# Side-chain swaps in a minibinder against a bacterial S1 motif protein

The binder covers a surface of a bacterial S1 motif domain-containing protein where exposed aromatic rings and prolines lie among acidic side chains and loop backbone. The binder has 77 residues and meets this surface with two helices. All structures and outcomes here are computed, and none has been checked by experiment.

Target sequence: MNEKIEIGKINTLKVNRVSEPGIYLISGDETEVLLPNAYVEKSMLVDSLLDVFIYTDSEDRLVATTLKPYLYLHEFAFLKVVDTAKFGAFVDIGLPKDILVPKNRQKSSFFVGSYKVLQLQLDEKTNRLIASEKYDLLKKIRNLEKNDEVEIILYSKTPLGYKVIVNNRYEGMIFHSEVFENLKIGDKKRAYVKNVREDNKLDISLQKIGQKIVDDKVFEVLEKNDGKLNFTYKSEAEDIKEVFGISKKSFKASLTKLLSENKIILEENCIRIK

Starting binder: MLSKEDREYLIEYYEIRLRRQERQLKELLREYKKAKRKNGDGGDNGDRFRKFERLIRYPEREIRFLRRKIKELRREQ

Here is the predicted structure of the unmutated complex.
Amino acid sequence: MNEKIEIGKINTLKVNRVSEPGIYLISGDETEVLLPNAYVEKSMLVDSLLDVFIYTDSEDRLVATTLKPYLYLHEFAFLKVVDTAKFGAFVDIGLPKDILVPKNRQKSSFFVGSYKVLQLQLDEKTNRLIASEKYDLLKKIRNLEKNDEVEIILYSKTPLGYKVIVNNRYEGMIFHSEVFENLKIGDKKRAYVKNVREDNKLDISLQKIGQKIVDDKVFEVLEKNDGKLNFTYKSEAEDIKEVFGISKKSFKASLTKLLSENKIILEENCIRIK
Amino acid sequence: MLSKEDREYLIEYYEIRLRRQERQLKELLREYKKAKRKNGDGGDNGDRFRKFERLIRYPEREIRFLRRKIKELRREQ
């Protein structure tokens, strides 16, 4: 059970009393918050514990919900703009209250119906949740190393590659040379740390480094093509990417592995399944 | 001690919030009417109405607050 109520997060709170608009939940410091009737179930007995999301209503009072918004405090999501005004925009995060994106927190143009990669933040002056295109990222990378699996969301395309948010905390980059699939702004994906840079940024790859992206891809394509393809160690990287969807380095590593395992034969101008 | 710009900001802000809450209330009413038609005039209409009243209590309080706040801000202009 939470000692204090934390806005923008899941809180474990105790059912304290029933009231006309809903039930009041209580934290360890005896702060009450309303769970409106829309979310009340018969199993929610006095003294039982509930996991609820806490935000503020249109009166700026604390309110609880059993709904799961698309993101929690400090997290990132690809959010739909549902209204605009001179002072900002409003986005849907899966709650009955839309979240304000203040004008000074915007970097791009916001139109109703557009989608933006935004971070949920707490405006401590008002205790309101807001969304921001100006991200609060951690300055020091902790507990990440080369080859660690991470979750990313793509937020910008640049001439060098895609900028990504890593684990809702850090900035990263996927260089175009490392991209072997179609990517879109807003995509959420599993990825891997390629390098941890000194400038508090990460080099990210969609494939695990030194691993079996090549295990079965070359063999798989060979099987689909009657066990023979006119490719060798001397094949051009462009042709390899077109047919196998992998880098020349990965292709060569796969050939070497498959040969050592006696799964394929290298002939003068082709490779064949045994 | 609110400036004219601050009052205009708050009025626009609360009006957007009010429209959102009014849409929620309209949707709840539509769902109630649909459910009533589907079941006809069965014996549970009293219970269905009481459930509906409980559901709209919170949105109604929000709407009353927003309307009062907008009215107060407009009088200060």

Binder helix 1 lies across the target's Phe87, Phe90 and Pro96–Asp98 loop. Helix 2 runs from the target's Glu20 and Asn37 to its Asp57–Glu59 stretch. Each mutant is compared with the reference, the best design up to that point, which is initially the starting binder.

## Helix 1 at the Pro96–Asp98 loop

With R19N and R20L, predicted binding is much weaker. Binder Arg19 only grazes target Asp83, but Arg20 rests on target Pro96, hydrogen-bonds to its backbone and forms a salt bridge with Asp98. Leucine can make neither polar link, and Asn19 has no stable partner. The pose shifts, and helix 2 loses bonds to target Glu20 and Asp57, suggesting that the helices depend on each other for placement.

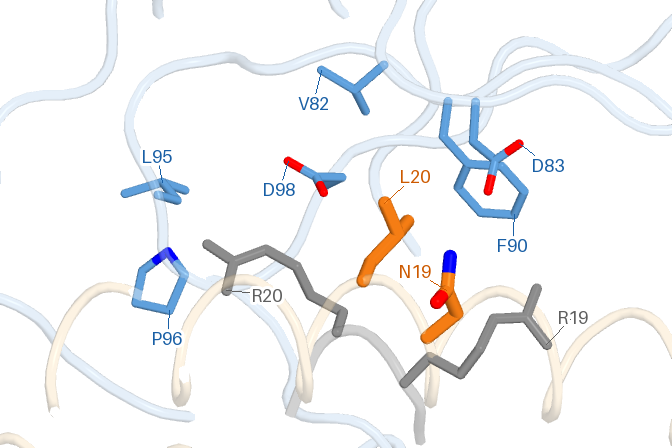
R20L and R19N near target Asp83, Pro96 and Asp98, with old side chains gray, new ones orange and target residues blue. Here and below, any dashes link polar atoms that lie close in one sampled model; some don't hold up in repeat predictions, and the text doesn't count them.

The mutant R17K/R20W/E62R ranks far lower. It alters binder side chains that hydrogen-bond to target Asp98, Pro96 and Ser58, respectively. No reliable pose emerges, so the swaps cannot be judged separately.

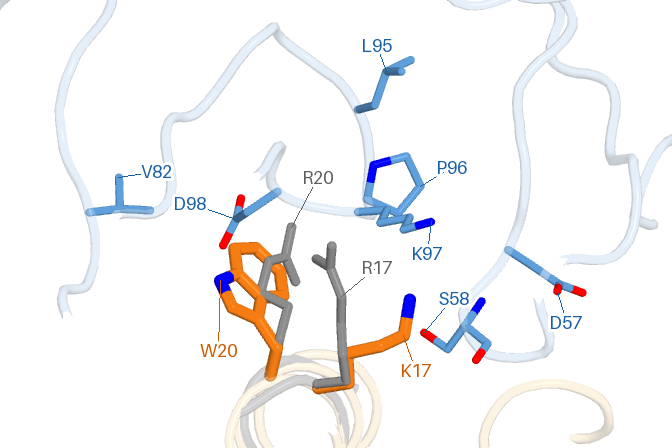
R17K and R20W overlaid on the reference pose, near target Pro96, Lys97 and Asp98.

R20N with R57Y leaves predicted affinity about level. Binder Asn20 gives up the salt bridge but hydrogen-bonds to the backbone of target Pro96 and Asp98, so a neutral polar group may suffice here. Binder Tyr57 keeps arginine's contact with target Pro21 without its bridge to Glu20. The reference is unchanged.

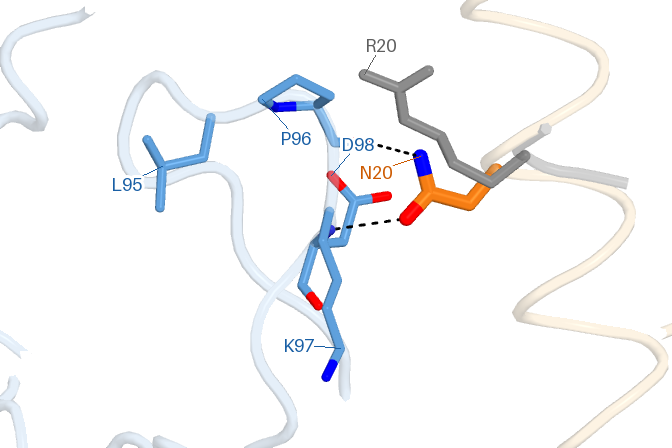
R20N beside target Leu95, Pro96, Lys97 and Asp98.

## Helix 2 at the Asp57–Glu59 stretch

Combining E62D and F65I is predicted to diminish binding. Binder Glu62 lies against target Asp57 and hydrogen-bonds to both the side chain and backbone of Ser58. Asp62 keeps only the side-chain bond, perhaps for lack of reach. Binder Ile65 still touches target Glu59, though with a smaller side chain than phenylalanine.

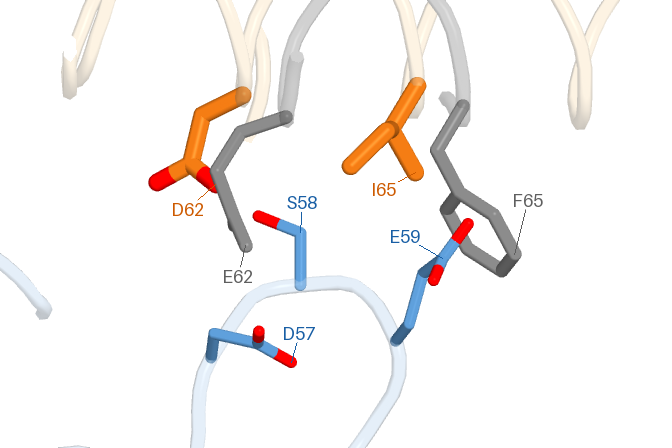
E62D and F65I beside target Asp57, Ser58 and Glu59.

## Helix 1 from Phe87 to Pro96

Predicted affinity falls sharply with I16R and R20Y, and the model finds no dependable placement. Binder Ile16 normally sits against target Phe87 and Phe90. A charged group may suit that hydrophobic spot poorly, while tyrosine cannot reproduce Arg20's salt bridge to target Asp98.

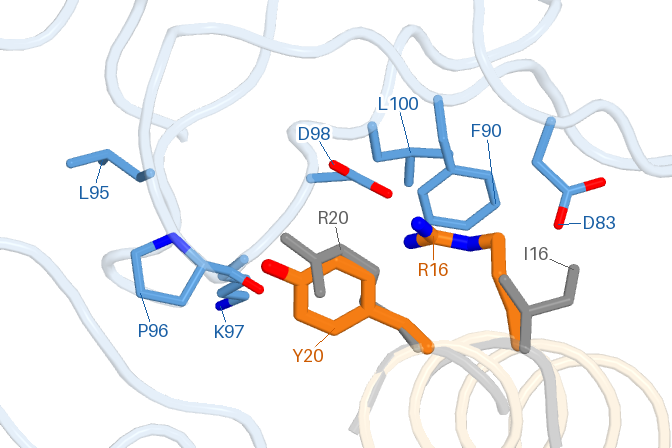
R20Y and I16R overlaid on the reference pose, near target Asp83, Phe90 and Asp98.

R20K, Q24Y and R61S together come out far behind in the prediction, again without a settled pose. In the reference, binder Gln24 only brushes target Pro96, and binder Arg61 has no steady partner. Suspicion therefore rests on Lys20, which keeps the charge but lacks arginine's flat, hydrogen-bonding guanidinium group. This remains an inference.

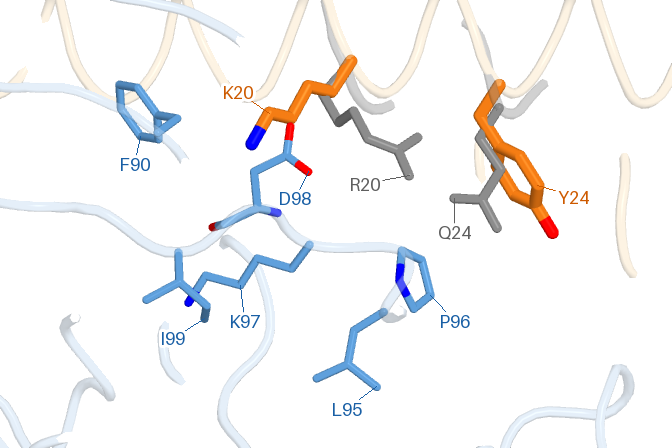
R20K and Q24Y overlaid on the reference pose, along target Leu95 to Ile99.

## The edges of the interface

The mutant Y9D/L55M/L66M ranks higher and becomes the reference, with all three swaps carried forward. Binder Asp9 still meets target Phe87 and Met66 still meets Ser58, while Met55 touches Ala38 more lightly than leucine did. Binder Glu62 gains a salt bridge to target Arg61, and binder Ile16 trades Phe87 for Asp83. A small resettling may be responsible, but the contacts single out no swap.

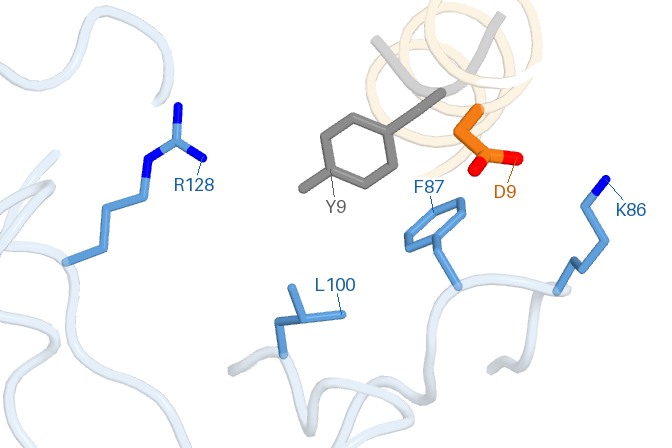
Y9D near target Lys86, Phe87 and Arg128.

E12V, R57A and F65V make little difference to predicted binding and are not kept. The binder's new valines retain contact with target Phe87 and Glu59, respectively. Binder Ala57 lets go of target Glu20 and Pro21, so the salt bridge to Glu20 again appears dispensable.

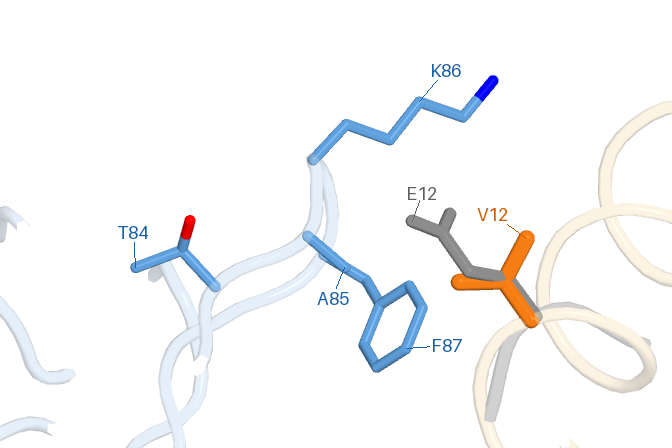
E12V beside target Thr84, Ala85, Lys86 and Phe87.

## The Ser58 loop and the aromatic patch

Predicted binding is far weaker for R17F/R61Q/E62Y, which yields no trustworthy pose. The swaps remove positive charges lying near target Lys97 and Arg61, but also replace the binder's Glu62, with its bonds to target Ser58. The new rings may be too bulky, although the model cannot show this.

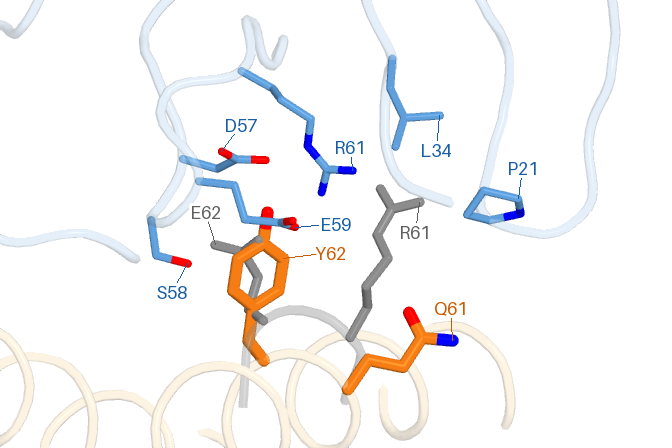
E62Y and R61Q overlaid on the reference pose, near target Asp57, Ser58, Glu59 and Arg61.

Y13Q, I16M and E62K are predicted to diminish binding greatly, and the binder's position becomes uncertain. Glutamine removes the binder ring that lay against target Phe87 and Phe90, while lysine puts a positive charge where Glu62 paired with target Arg61. Either could contribute, as could Met16.

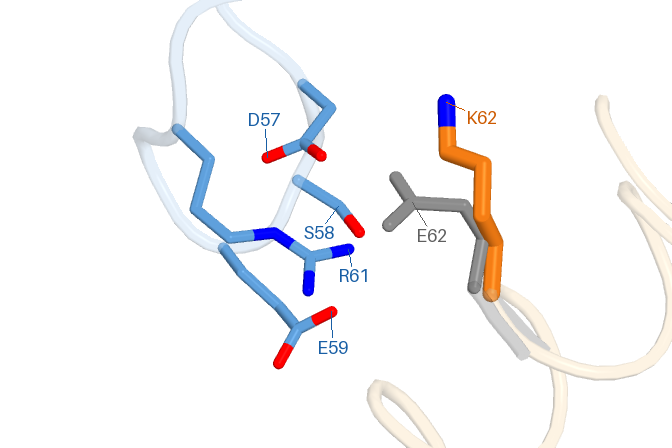
E62K overlaid on the reference pose, beside target Asp57, Ser58, Glu59 and Arg61.

The combination D9T/Y13W/I16M ranks much lower. Binder Thr9 stays on target Phe87, Trp13 extends to Leu100, and Met16 spreads onto Thr84, Ala85 and Phe87. Meanwhile, binder Arg17 loses its hydrogen bond to the target's Asp98 backbone. The contacts do not explain so large a drop, but they show that touching more surface need not improve a design.

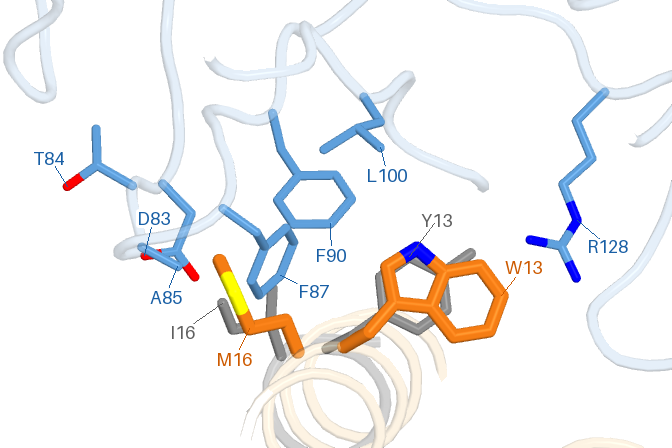
I16M and Y13W against target Asp83, Ala85, Phe87, Phe90 and Leu100.

## Both helices at the target's loops

With R20H and the reversion M66L, predicted affinity falls. Binder His20 hydrogen-bonds to target Asp98 and touches Phe90, but lacks arginine's salt bridge, its contact with Pro96 and its bond to the backbone, which in this reference is at Leu95. Binder Leu66 meets target Ser58 as methionine did, making position 20 the likelier cause.

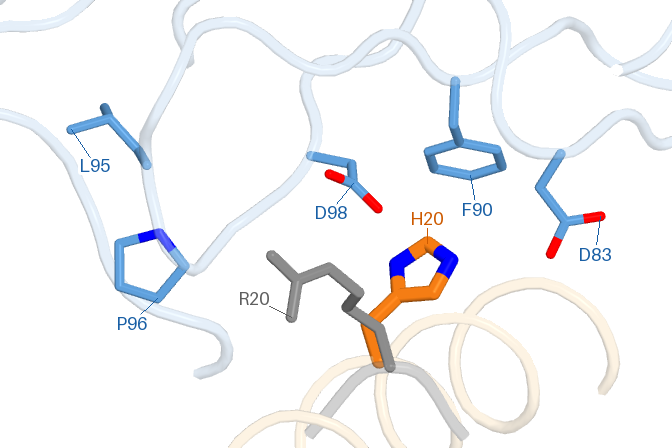
R20H near target Phe90, Leu95, Pro96 and Asp98.

R17N, R54I and E62I finish roughly even with the reference in the prediction and are not adopted. Binder Asn17 makes only glancing contacts, and Ile54 still lies against target Asn37. Binder Ile62 forfeits the Ser58 hydrogen bonds and Arg61 salt bridge, but no longer holds a negative charge near target Asp57 and Glu59. These effects may cancel, helped by a new bridge from binder Arg61 to target Glu59.

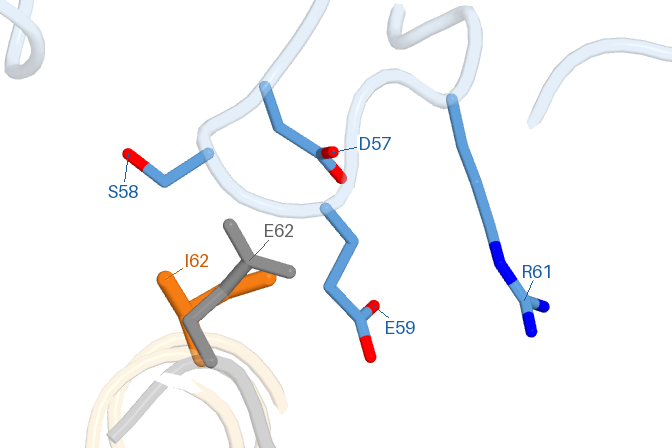
E62I beside target Asp57, Ser58, Glu59 and Arg61.

The pair R57K and M66K comes out well behind in the prediction, a large drop. Binder Lys57 preserves the bridge to target Glu20, and Lys66 adds a hydrogen bond to Ser58. Elsewhere, binder Arg20 loses contact with target Pro96, and binder Tyr58 no longer rests on target Asp57. Since an earlier mutant tolerated alanine at 57, the charge at 66 is the more plausible cause, though the local contacts do not explain it.

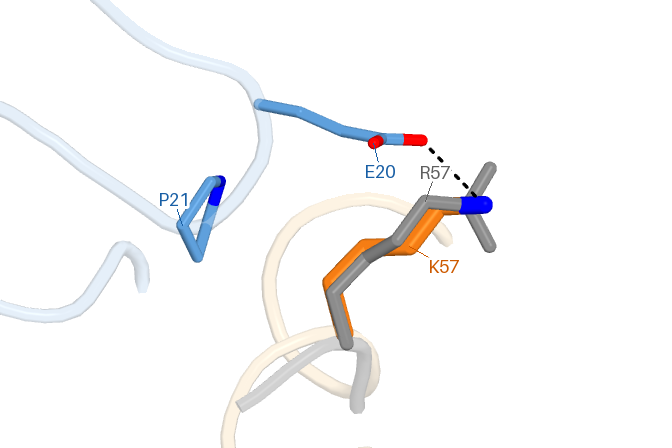
R57K beside target Glu20 and Pro21.

R17L with Q24Y is predicted to boost binding, and both swaps enter the reference. Binder Leu17 touches target Ser58 and Lys97, giving up arginine's bond to the Asp98 backbone but probably relieving repulsion from Lys97. Binder Tyr24 settles onto target Pro96, a commonly favorable ring pairing. Binder Gln21 also gains a hydrogen bond to the Pro96 backbone, and Arg23 a salt bridge to Asp98. Tyr24 appeared earlier in a much lower-ranked mutant lacking Arg20, so its value may depend on its neighbors.

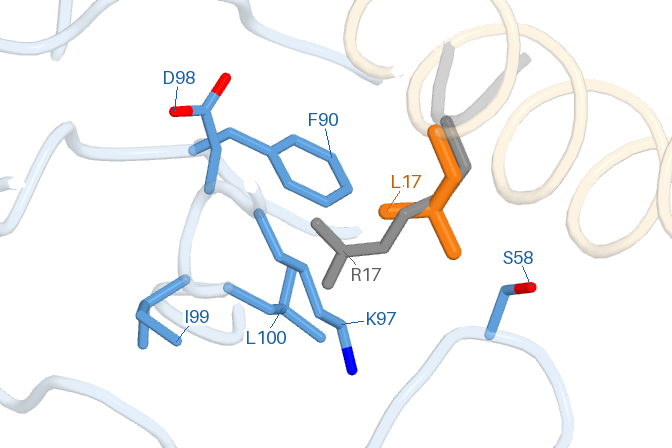
R17L near target Ser58, Phe90, Lys97 and Asp98.

## What the target favors

This last mutant is the best design overall. It carries Y9D, R17L, Q24Y, L55M and L66M, ranks higher than the start and has a confidently predicted interface.

Final binder: MLSKEDREDLIEYYEILLRRQERYLKELLREYKKAKRKNGDGGDNGDRFRKFERMIRYPEREIRFMRRKIKELRREQ

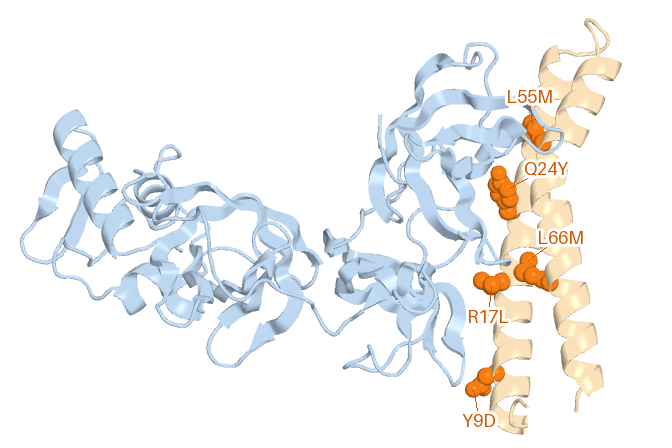
The final complex, with the target pale blue, the binder pale orange and side chains that differ from the start as orange spheres.

On helix 1, the predictions favor Tyr13 and Ile16 over the target's Phe87–Phe90 patch, and a group at position 20 that hydrogen-bonds to the backbone around target Pro96. Arginine does this while pairing with Asp98, and asparagine is the only replacement seen without a decline. Leu17 and Tyr24 are favored together, providing an uncharged neighbor for target Lys97 and a ring for Pro96.

On helix 2, binder Tyr58, never swapped, lies against target Leu34, Pro36 and Val63 and hydrogen-bonds to Asp57. Position 62 accommodates glutamate or, in one combination, isoleucine, and the best designs have methionine at 55 and 66. Binder positions 12, 54, 57 and 65 appear more permissive.

The predictions argue against enlarging the side chains at 13 and 16, placing leucine, lysine or a ring at 20, or adding positive charge at 16, 62 or 66. Every swap was made alongside others, so these preferences are firmest as combinations.